# Substitutions in a minibinder against RecX

The target is the regulatory protein RecX from Methylococcales.

Target sequence: MDPTDDKIRAECLRLLAGREHSRKELTQKLATHGFAKESIEAVLDQLAEENWQSDARYAESYARSRILKGYGPVFITYELRQNGIDPAHLPSFDLEALAKSVAGGWLALLRQVYRKKYSDSLIPNRNEWAKRNRFLQQRGFTNAMITDLFAFVRHAETGSGSFPGE

Starting binder sequence: MTAEEYLEEAKRYLKAVKRVKSQPREKGSKKKVKKYIFLFQIYVVRYENAGGDEDIADSLYAVLDEIVPFSEDDDLDAEEVLELVDE

Co-folded model of the target and the binder:
């Protein structure tokens, strides 16, 4: 029956009514308001037990938003870890399945990102190939995925202008 | 963090790449370069998402390209890079 805990709980519920939040995100917000760490942890334990707060739901919501914006698994995984969420320790979270449901899989997503940025323009030289490679890496796709993309792009082009990825 | 703070972090990792490349080759230096390039890219993305200037981001990539010419001789999987940054 601690009045401070009631204040913490009310603030958390207001935030959660707006969207999903990670435990780490809520902890950081509450700490800036001067609440004691022990009280914050106790209230967050209660809210997680009551299923008001879920790192699993936050991770899914975050990942879905990033996939829709054209980001790959390396970026998403790194950002989740920075938010205190290890995807390997979330039994209900399956990033591969989410990419399939949202975008048709990582290769399909990568094709969409590539086509949006470059359309059908050919790669005239090694410098342009290198720039496109770095852009896709920046979006968080693996080297294996990018290699698969460029093999697909080369096969889709029927005539001219292709050059080795090396 | 602000766009300016993200930019300063990106520059810090770019300097780290330059430092590792300027030293005699030692055990693990290739992995360090890959790690620092990845972190550089993360902070450039954060900078742009926070409203950062695309021309500045392009300039930083031009500097990176001068230090580490683009190559696909990168043997590490992106998931392995994630393990390196967790150290």
């Amino acid at each position: 029956m601690d009045p401070t805990d009631d204040k913490i709980r009310a603030e958390c519920l207001r935030l959660l009514a707006g969207r999903e939040h990670s435990r780490k995100e809520l902890t950081q917000k509450l700490a800036t308001h001067g609440f004691a760490k022990e009280s914050i942890e106790a209230v967050l334990d209660q809210l997680a037990e009551e299923n008001w707060q879920s790192d699993a739901r936050y991770a899914e919501s975050y990942a879905r938003s990033r996939i829709l914006k054209g980001y790959g698994p390396v970026f998403i995984t790194y950002e989740l870890r920075q938010n205190g969420i290890d995807p390997a320790h979330l039994p209900s979270f399956d990033l591969e399945a989410l990419a399939k449901s949202v975008a048709g899989g990582w290769l399909a997503l990568l094709r969409q990102v590539y086509r949006k940025k470059y359309s059908d323009s050919l790669i005239p030289n090694r410098n342009e190939w290198a720039k496109r490679n770095r852009f896709l890496q920046q979006r968080g796709f693996t080297n294996a995925m990018i290699t698969d993309l460029f093999a697909f792009v080369r096969h889709a082009e029927t005539g001219s202008g292709s050059f080795p990825g090396e | 963090m602000t766009a300016e703070e993200y930019l300063e972090e990106a520059k810090r990792y770019l300097k780290a790449v330059k430092r590792v490349k300027s030293q005699p080759r030692e055990k693990g230096s290739k992995k360090k370069v890959k790690k620092y390039i990845f972190l550089f890219q993360i902070y450039v993305v954060r900078y742009e998402n926070a409203g950062g200037d695309e021309d500045i981001a392009d300039s930083l990539y031009a500097v990176l390209d001068e230090i580490v010419p683009f190559s696909e001789d990168d043997d590490l999987d992106a998931e392995e890079v994630l393990e390196l940054v967790d150290e």

All structures and binding changes described here are computed predictions, not experimental observations.

## Trial 1

What does D65Y/D74S/V85L do to the starting binder, the first working design?

Prediction: It is predicted to impair binding and is not kept. In the working design, D65 in helix 3 forms a salt bridge with target R134, V85 in helix 4 rests against target Y78, and loop residue D74 has no stable partner. The variant cannot be placed reliably on the target. Losing the charge at position 65 is a plausible cause, but the substitutions are not tested separately.

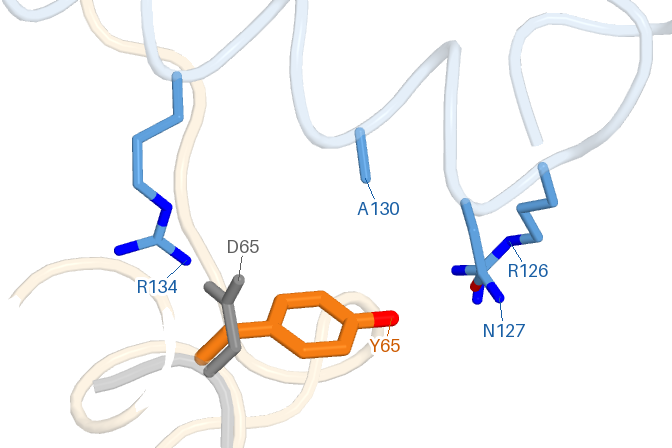
D65Y overlaid on the earlier pose near target R126, N127, A130 and R134, with the old side chain gray, the new one orange and target residues blue. In every panel, a dashed line is a polar contact in that particular model; the text goes by what most predictions agree on, which may be fewer bonds.

## Trial 2

How does R46A/E72M/D74N compare with the working design?

Prediction: Predicted affinity is essentially unchanged, so the working design stays. Alanine removes the salt bridge between R46 in helix 2 and target E79. In the binder's loop, E72 only grazes target R126, whereas M72 lies against target N143; position 74 makes no lasting contact either way. Gains may offset losses, or each change may matter little.

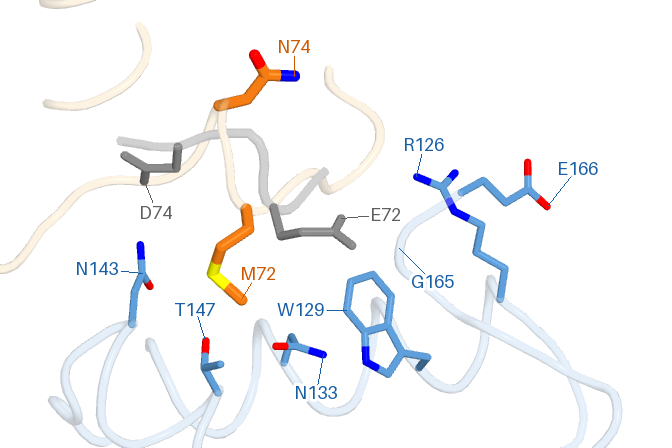
E72M and D74N, with target residues including R126, W129, N133 and N143.

## Trial 3

What follows from L39A?

Prediction: Predicted affinity decreases, and leucine is retained. L39 in helix 2 leans on the ring of target Y78, and the alanine variant has no dependable binding arrangement. A methyl group is probably too short to supply the same nonpolar contact.

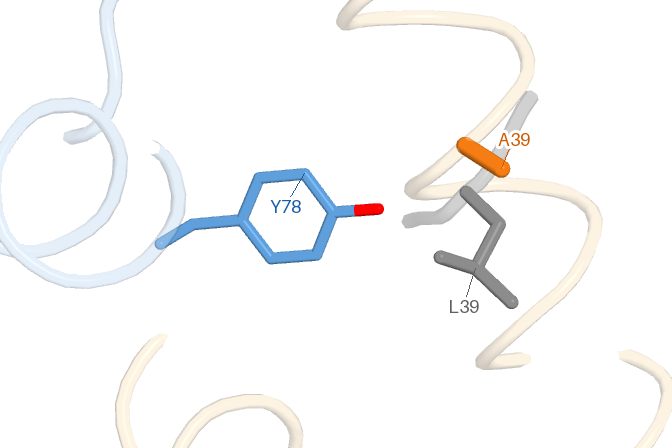
L39A beside target Y78.

## Trial 4

How does the binder fare with L64E?

Prediction: The variant is inferior by the score and is set aside. L64 in helix 3 sits against target R134; with glutamate, the modelled complex becomes uncertain. An acid near arginine can look attractive, but arginine also has a hydrocarbon stem, and this position may need a nonpolar side chain to meet it.

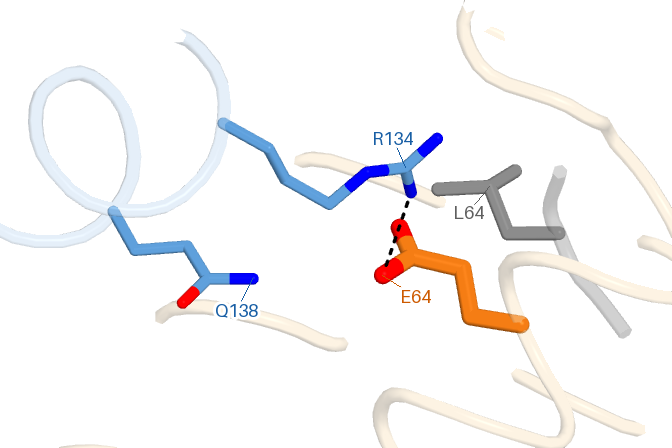
L64E with target R134 and Q138.

## Trial 5

What is the effect of V68D?

Prediction: This substitution is predicted to impair binding, so valine stays. Loop residue V68 only brushes target R134, and no trustworthy placement emerges for the variant. So light a contact does not explain the result, though valine might help shape the loop.

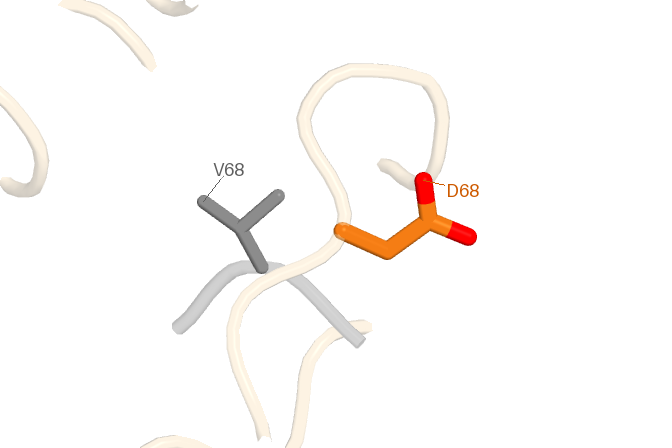
V68D overlaid on the earlier pose, with no target residue near enough to draw.

## Trial 6

What happens with R46K?

Prediction: Predicted affinity increases, and R46K enters the working design. Lysine preserves the salt bridge from helix 2 to target E79. Elsewhere, binder E54 gains a salt bridge with target K117, while binder F70 loses contact with target K131. The smaller charged group may let the binder settle differently, but the contacts at position 46 do not themselves explain the gain.

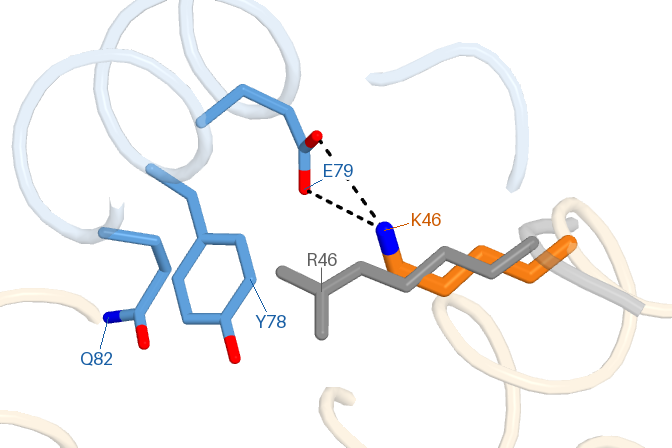
R46K with target Y78, E79 and Q82.

## Trial 7

How does the working design respond to Q41S/F70D/E83W?

Prediction: Predicted affinity decreases sharply, and the set is discarded. Beforehand, Q41 in helix 2 hydrogen-bonds to target Q137, loop residue F70 nestles against target A130, N133 and R134, and E83 in helix 4 skims target R81. The variant's position on the target is unresolved. Trading an aromatic ring for a small acid could be costly, although the other substitutions may contribute.

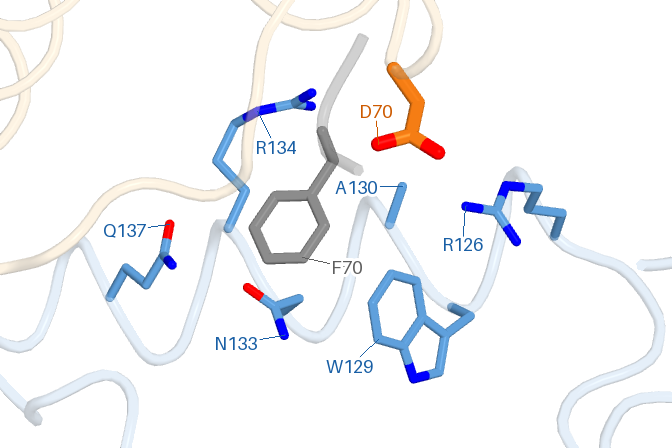
F70D among target residues including A130, N133, R134 and Q137.

## Trial 8

Where does V45W leave the binder?

Prediction: It is inferior by the score, and the working design is unchanged. V45 in helix 2 touches target Y71, F75 and Q138. Tryptophan keeps target Y71 and F75 but exchanges Q138 for E79. In helix 4, binder A78 loses target V74 and binder L82 loses target T77, suggesting that the rigid, bulky ring fits at the expense of packing elsewhere.

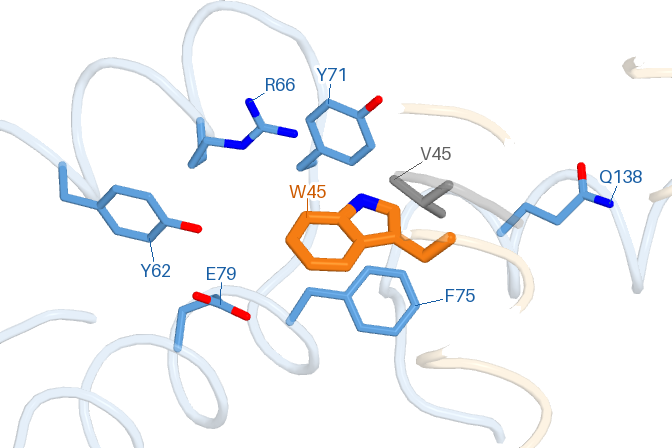
V45W with target residues including Y71, F75, E79 and Q138.

## Trial 9

What comes of F38Q/A78K/L82E?

Prediction: The combination is predicted to impair binding severely and is dropped. In the working design, F38 in helix 2 contacts target V74 and Y78. From helix 4, A78 meets target V74, and L82 meets target T77, Y78 and R81. No reliable complex is modelled for the variant. Polar and charged side chains probably suit this largely nonpolar patch poorly, though no single substitution can be blamed.

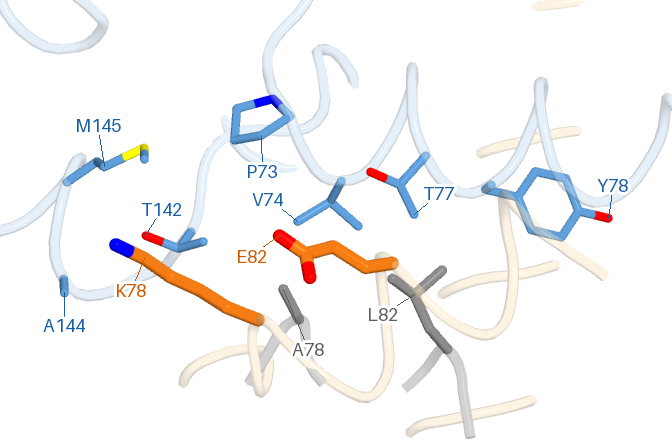
L82E and A78K overlaid on the earlier pose, with target residues including V74, T77, Y78 and T142.

## Trial 10

What does F38E/L82F/D86E do?

Prediction: The variant is far inferior by the score and is not adopted. It alters the F38 and L82 side chains that meet target Y78, along with D86 in helix 4, which pairs with the charge of target R81. Its placement is too uncertain to assign new contacts. An acid facing target V74 and Y78 is a likely liability, but the larger residues at binder positions 82 and 86 may also matter.

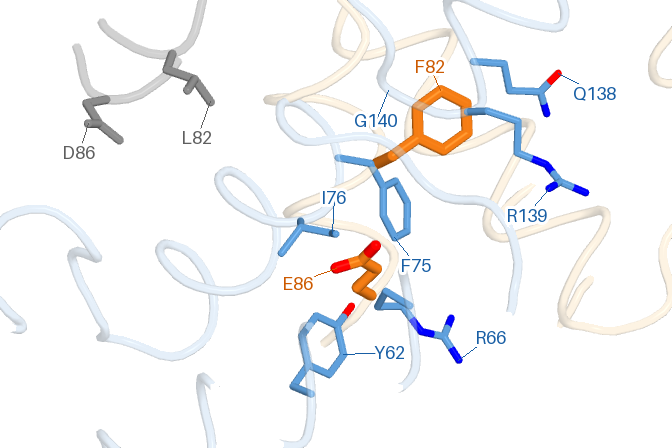
L82F and D86E overlaid on the earlier pose, with target residues including Y62, R66, F75 and R139.

## Trial 11

How does D74I affect the design?

Prediction: The two designs are about level by the score, and aspartate stays. Neither side chain at this loop position holds a steady contact with the target, which may explain the tolerance. Binder E48 loses its hydrogen bond to target Q138 at no evident cost.

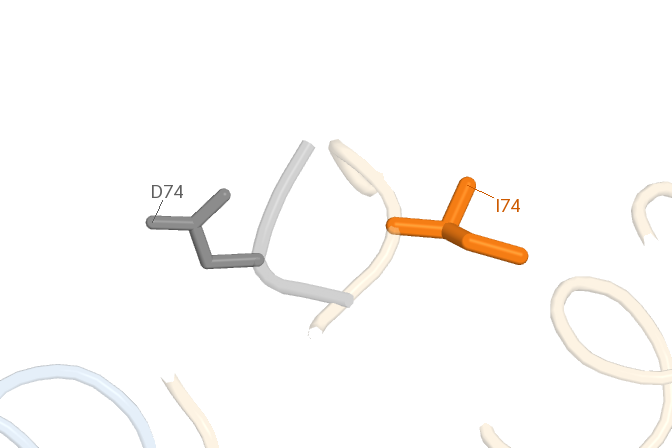
D74I with the earlier binder overlaid on the new pose and no target residue near enough to draw.

## Trial 12

What is the result of P69E?

Prediction: Predicted affinity decreases greatly, so proline is retained. Loop residue P69 makes only glancing contact with target R134, and the variant finds no well-defined placement. Direct contact does not account for so large a loss. Proline restricts the backbone and may hold the neighboring binder residue F70 in position.

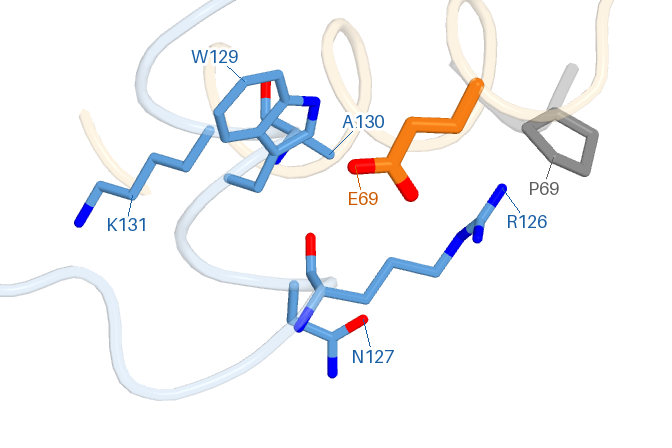
P69E overlaid on the earlier pose near target R126, N127, W129, A130 and K131.

## Trial 13

How does V45M/N49F/D86N compare with the working design?

Prediction: It is predicted to improve binding greatly, and all three substitutions join R46K in the working design. In helix 2, N49 hydrogen-bonds to target Y71, whereas F49 lies against target S65, R66, K69 and Y71. M45 keeps valine's contacts with target Y71 and F75 and reaches E79 in place of Q138. In helix 4, N86 gives up the salt bridge to target R81 and scarcely meets it.

The binder also shifts, bringing its F38 and Q41 against target F75 and breaking the salt bridge between its E54 and target K117. Phenylalanine plausibly suits a surface made of a tyrosine ring and long basic side chains, and flexible methionine may fit where tryptophan fits poorly. The gain, however, belongs to the set as a whole.

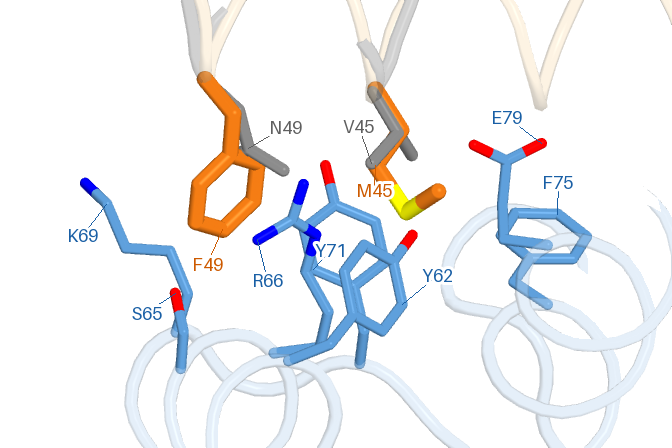
V45M and N49F, with the earlier binder overlaid on the new pose, near target residues including S65, R66, K69, Y71 and F75.

## Trial 14

What follows from V85S?

Prediction: Predicted affinity decreases, and valine is kept. Both side chains touch target Y78 from helix 4, but small, polar serine is probably a poorer partner for the ring. The binder's loop also loses the D73 salt bridge to target R134 and the D77 contact with target N143.

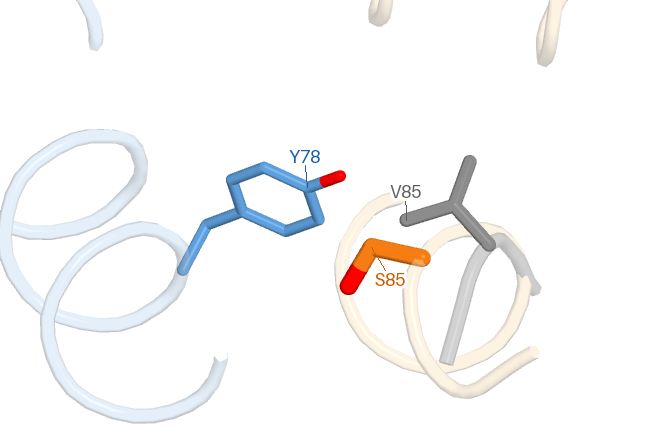
V85S beside target Y78.

## Trial 15

How does the binder fare with F38L?

Prediction: The variant is far inferior by the score, so phenylalanine stays. F38 in helix 2 spans target V74, F75 and Y78, while leucine no longer reaches V74. Binder M45 also loses target E79, and loop contacts rearrange. Being hydrophobic seems insufficient here: the reach and flat face of the ring probably matter.

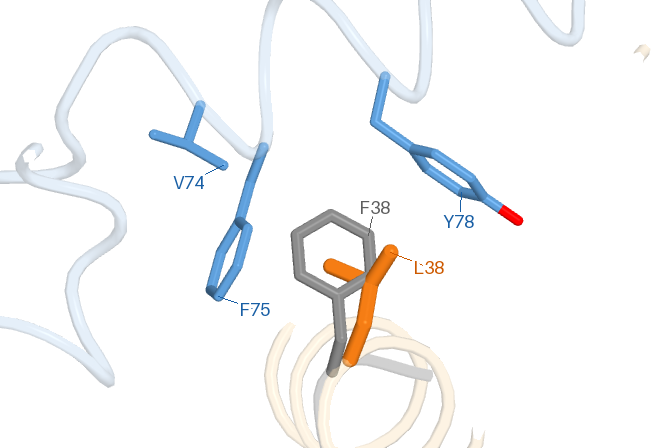
F38L with target V74, F75 and Y78.

## Trial 16

What is the effect of F70G/D73L/A78V?

Prediction: The set is predicted to impair binding and is not carried forward. In the loop, glycine gives up most of F70's contact with target A130, K131 and R134, and L73 touches target R134 without the salt bridge that D73 makes. In helix 4, V78 extends alanine's contact with target V74 to T77 and Y78, but binder L39 loses target Y78. The loop losses may outweigh the added packing, although the effects cannot be separated.

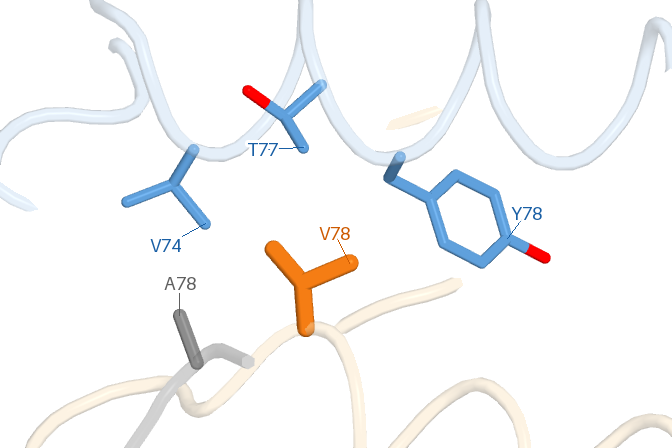
A78V, with the earlier binder overlaid on the new pose, beside target V74, T77 and Y78.

## Trial 17

What happens with K46Y?

Prediction: Predicted affinity decreases steeply, and lysine remains. K46 in helix 2 lies against target E79 and forms a salt bridge with it; tyrosine keeps the contact but offers an uncharged hydrogen bond. Binder F49 loses target S65, and binder P69 loses its backbone hydrogen bond to target R134. Charge may not be the whole explanation, since alanine is tolerated in the combination of trial 2. The ring's bulk may also disturb the fit.

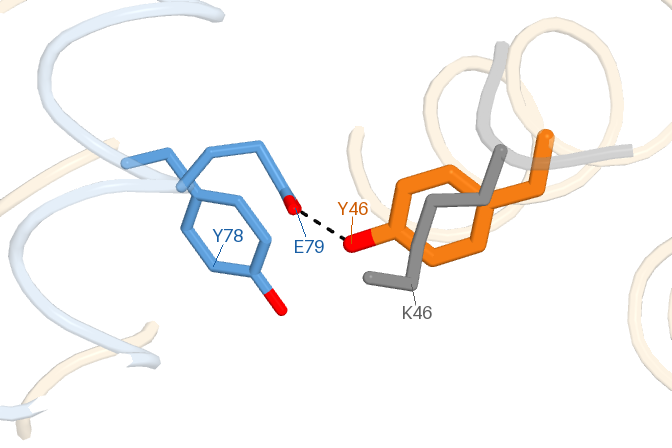
K46Y with target Y78 and E79.

## The best design

The best design comes from trial 13 and carries V45M/R46K/N49F/D86N. It is far superior to the starting binder by the score, and its interface is predicted with confidence.

Final sequence: MTAEEYLEEAKRYLKAVKRVKSQPREKGSKKKVKKYIFLFQIYVMKYEFAGGDEDIADSLYAVLDEIVPFSEDDDLDAEEVLELVNE

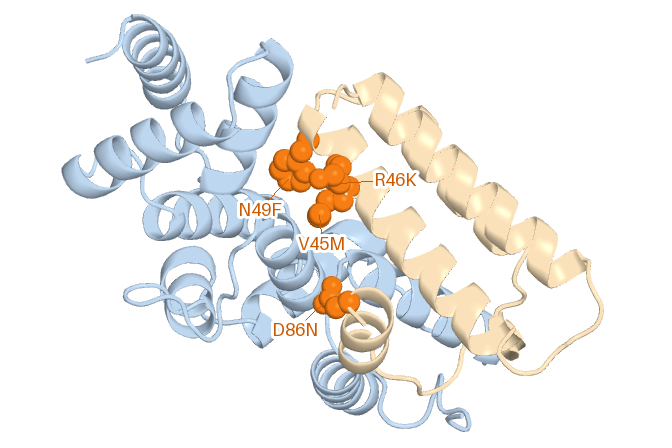
The whole final complex, with the target pale blue, the binder pale orange and the side chains that differ from the start as orange spheres.

## What this target wants from a binder

The predictions favor nonpolar packing over target V74, F75 and Y78. Binder F38, L39 and I42 in helix 2 supply it, together with A78, L82 and V85 in helix 4. Single substitutions support phenylalanine over leucine at 38, leucine over alanine at 39 and valine over serine at 85.

Further along helix 2, the favored design has flexible M45 against target Y71 and F75, and aromatic F49 against target S65, R66, K69 and Y71. These are supported only as a set with D86N. Lysine is the preferred residue tested at binder position 46, opposite target E79.

Around target R134, the favored binder combines the acids D65 and D73, backbone hydrogen bonds from V68 and P69, and the ring of F70.

The predictions argue against acids at binder positions 64, 68 and 69, even with that arginine nearby, and against tryptophan at 45 or tyrosine at 46. Combinations that put charge into the nonpolar patch or remove the F70 ring also fare poorly. Binder position 74 appears tolerant, but P69 shows that a residue with little direct contact can still matter greatly to predicted binding.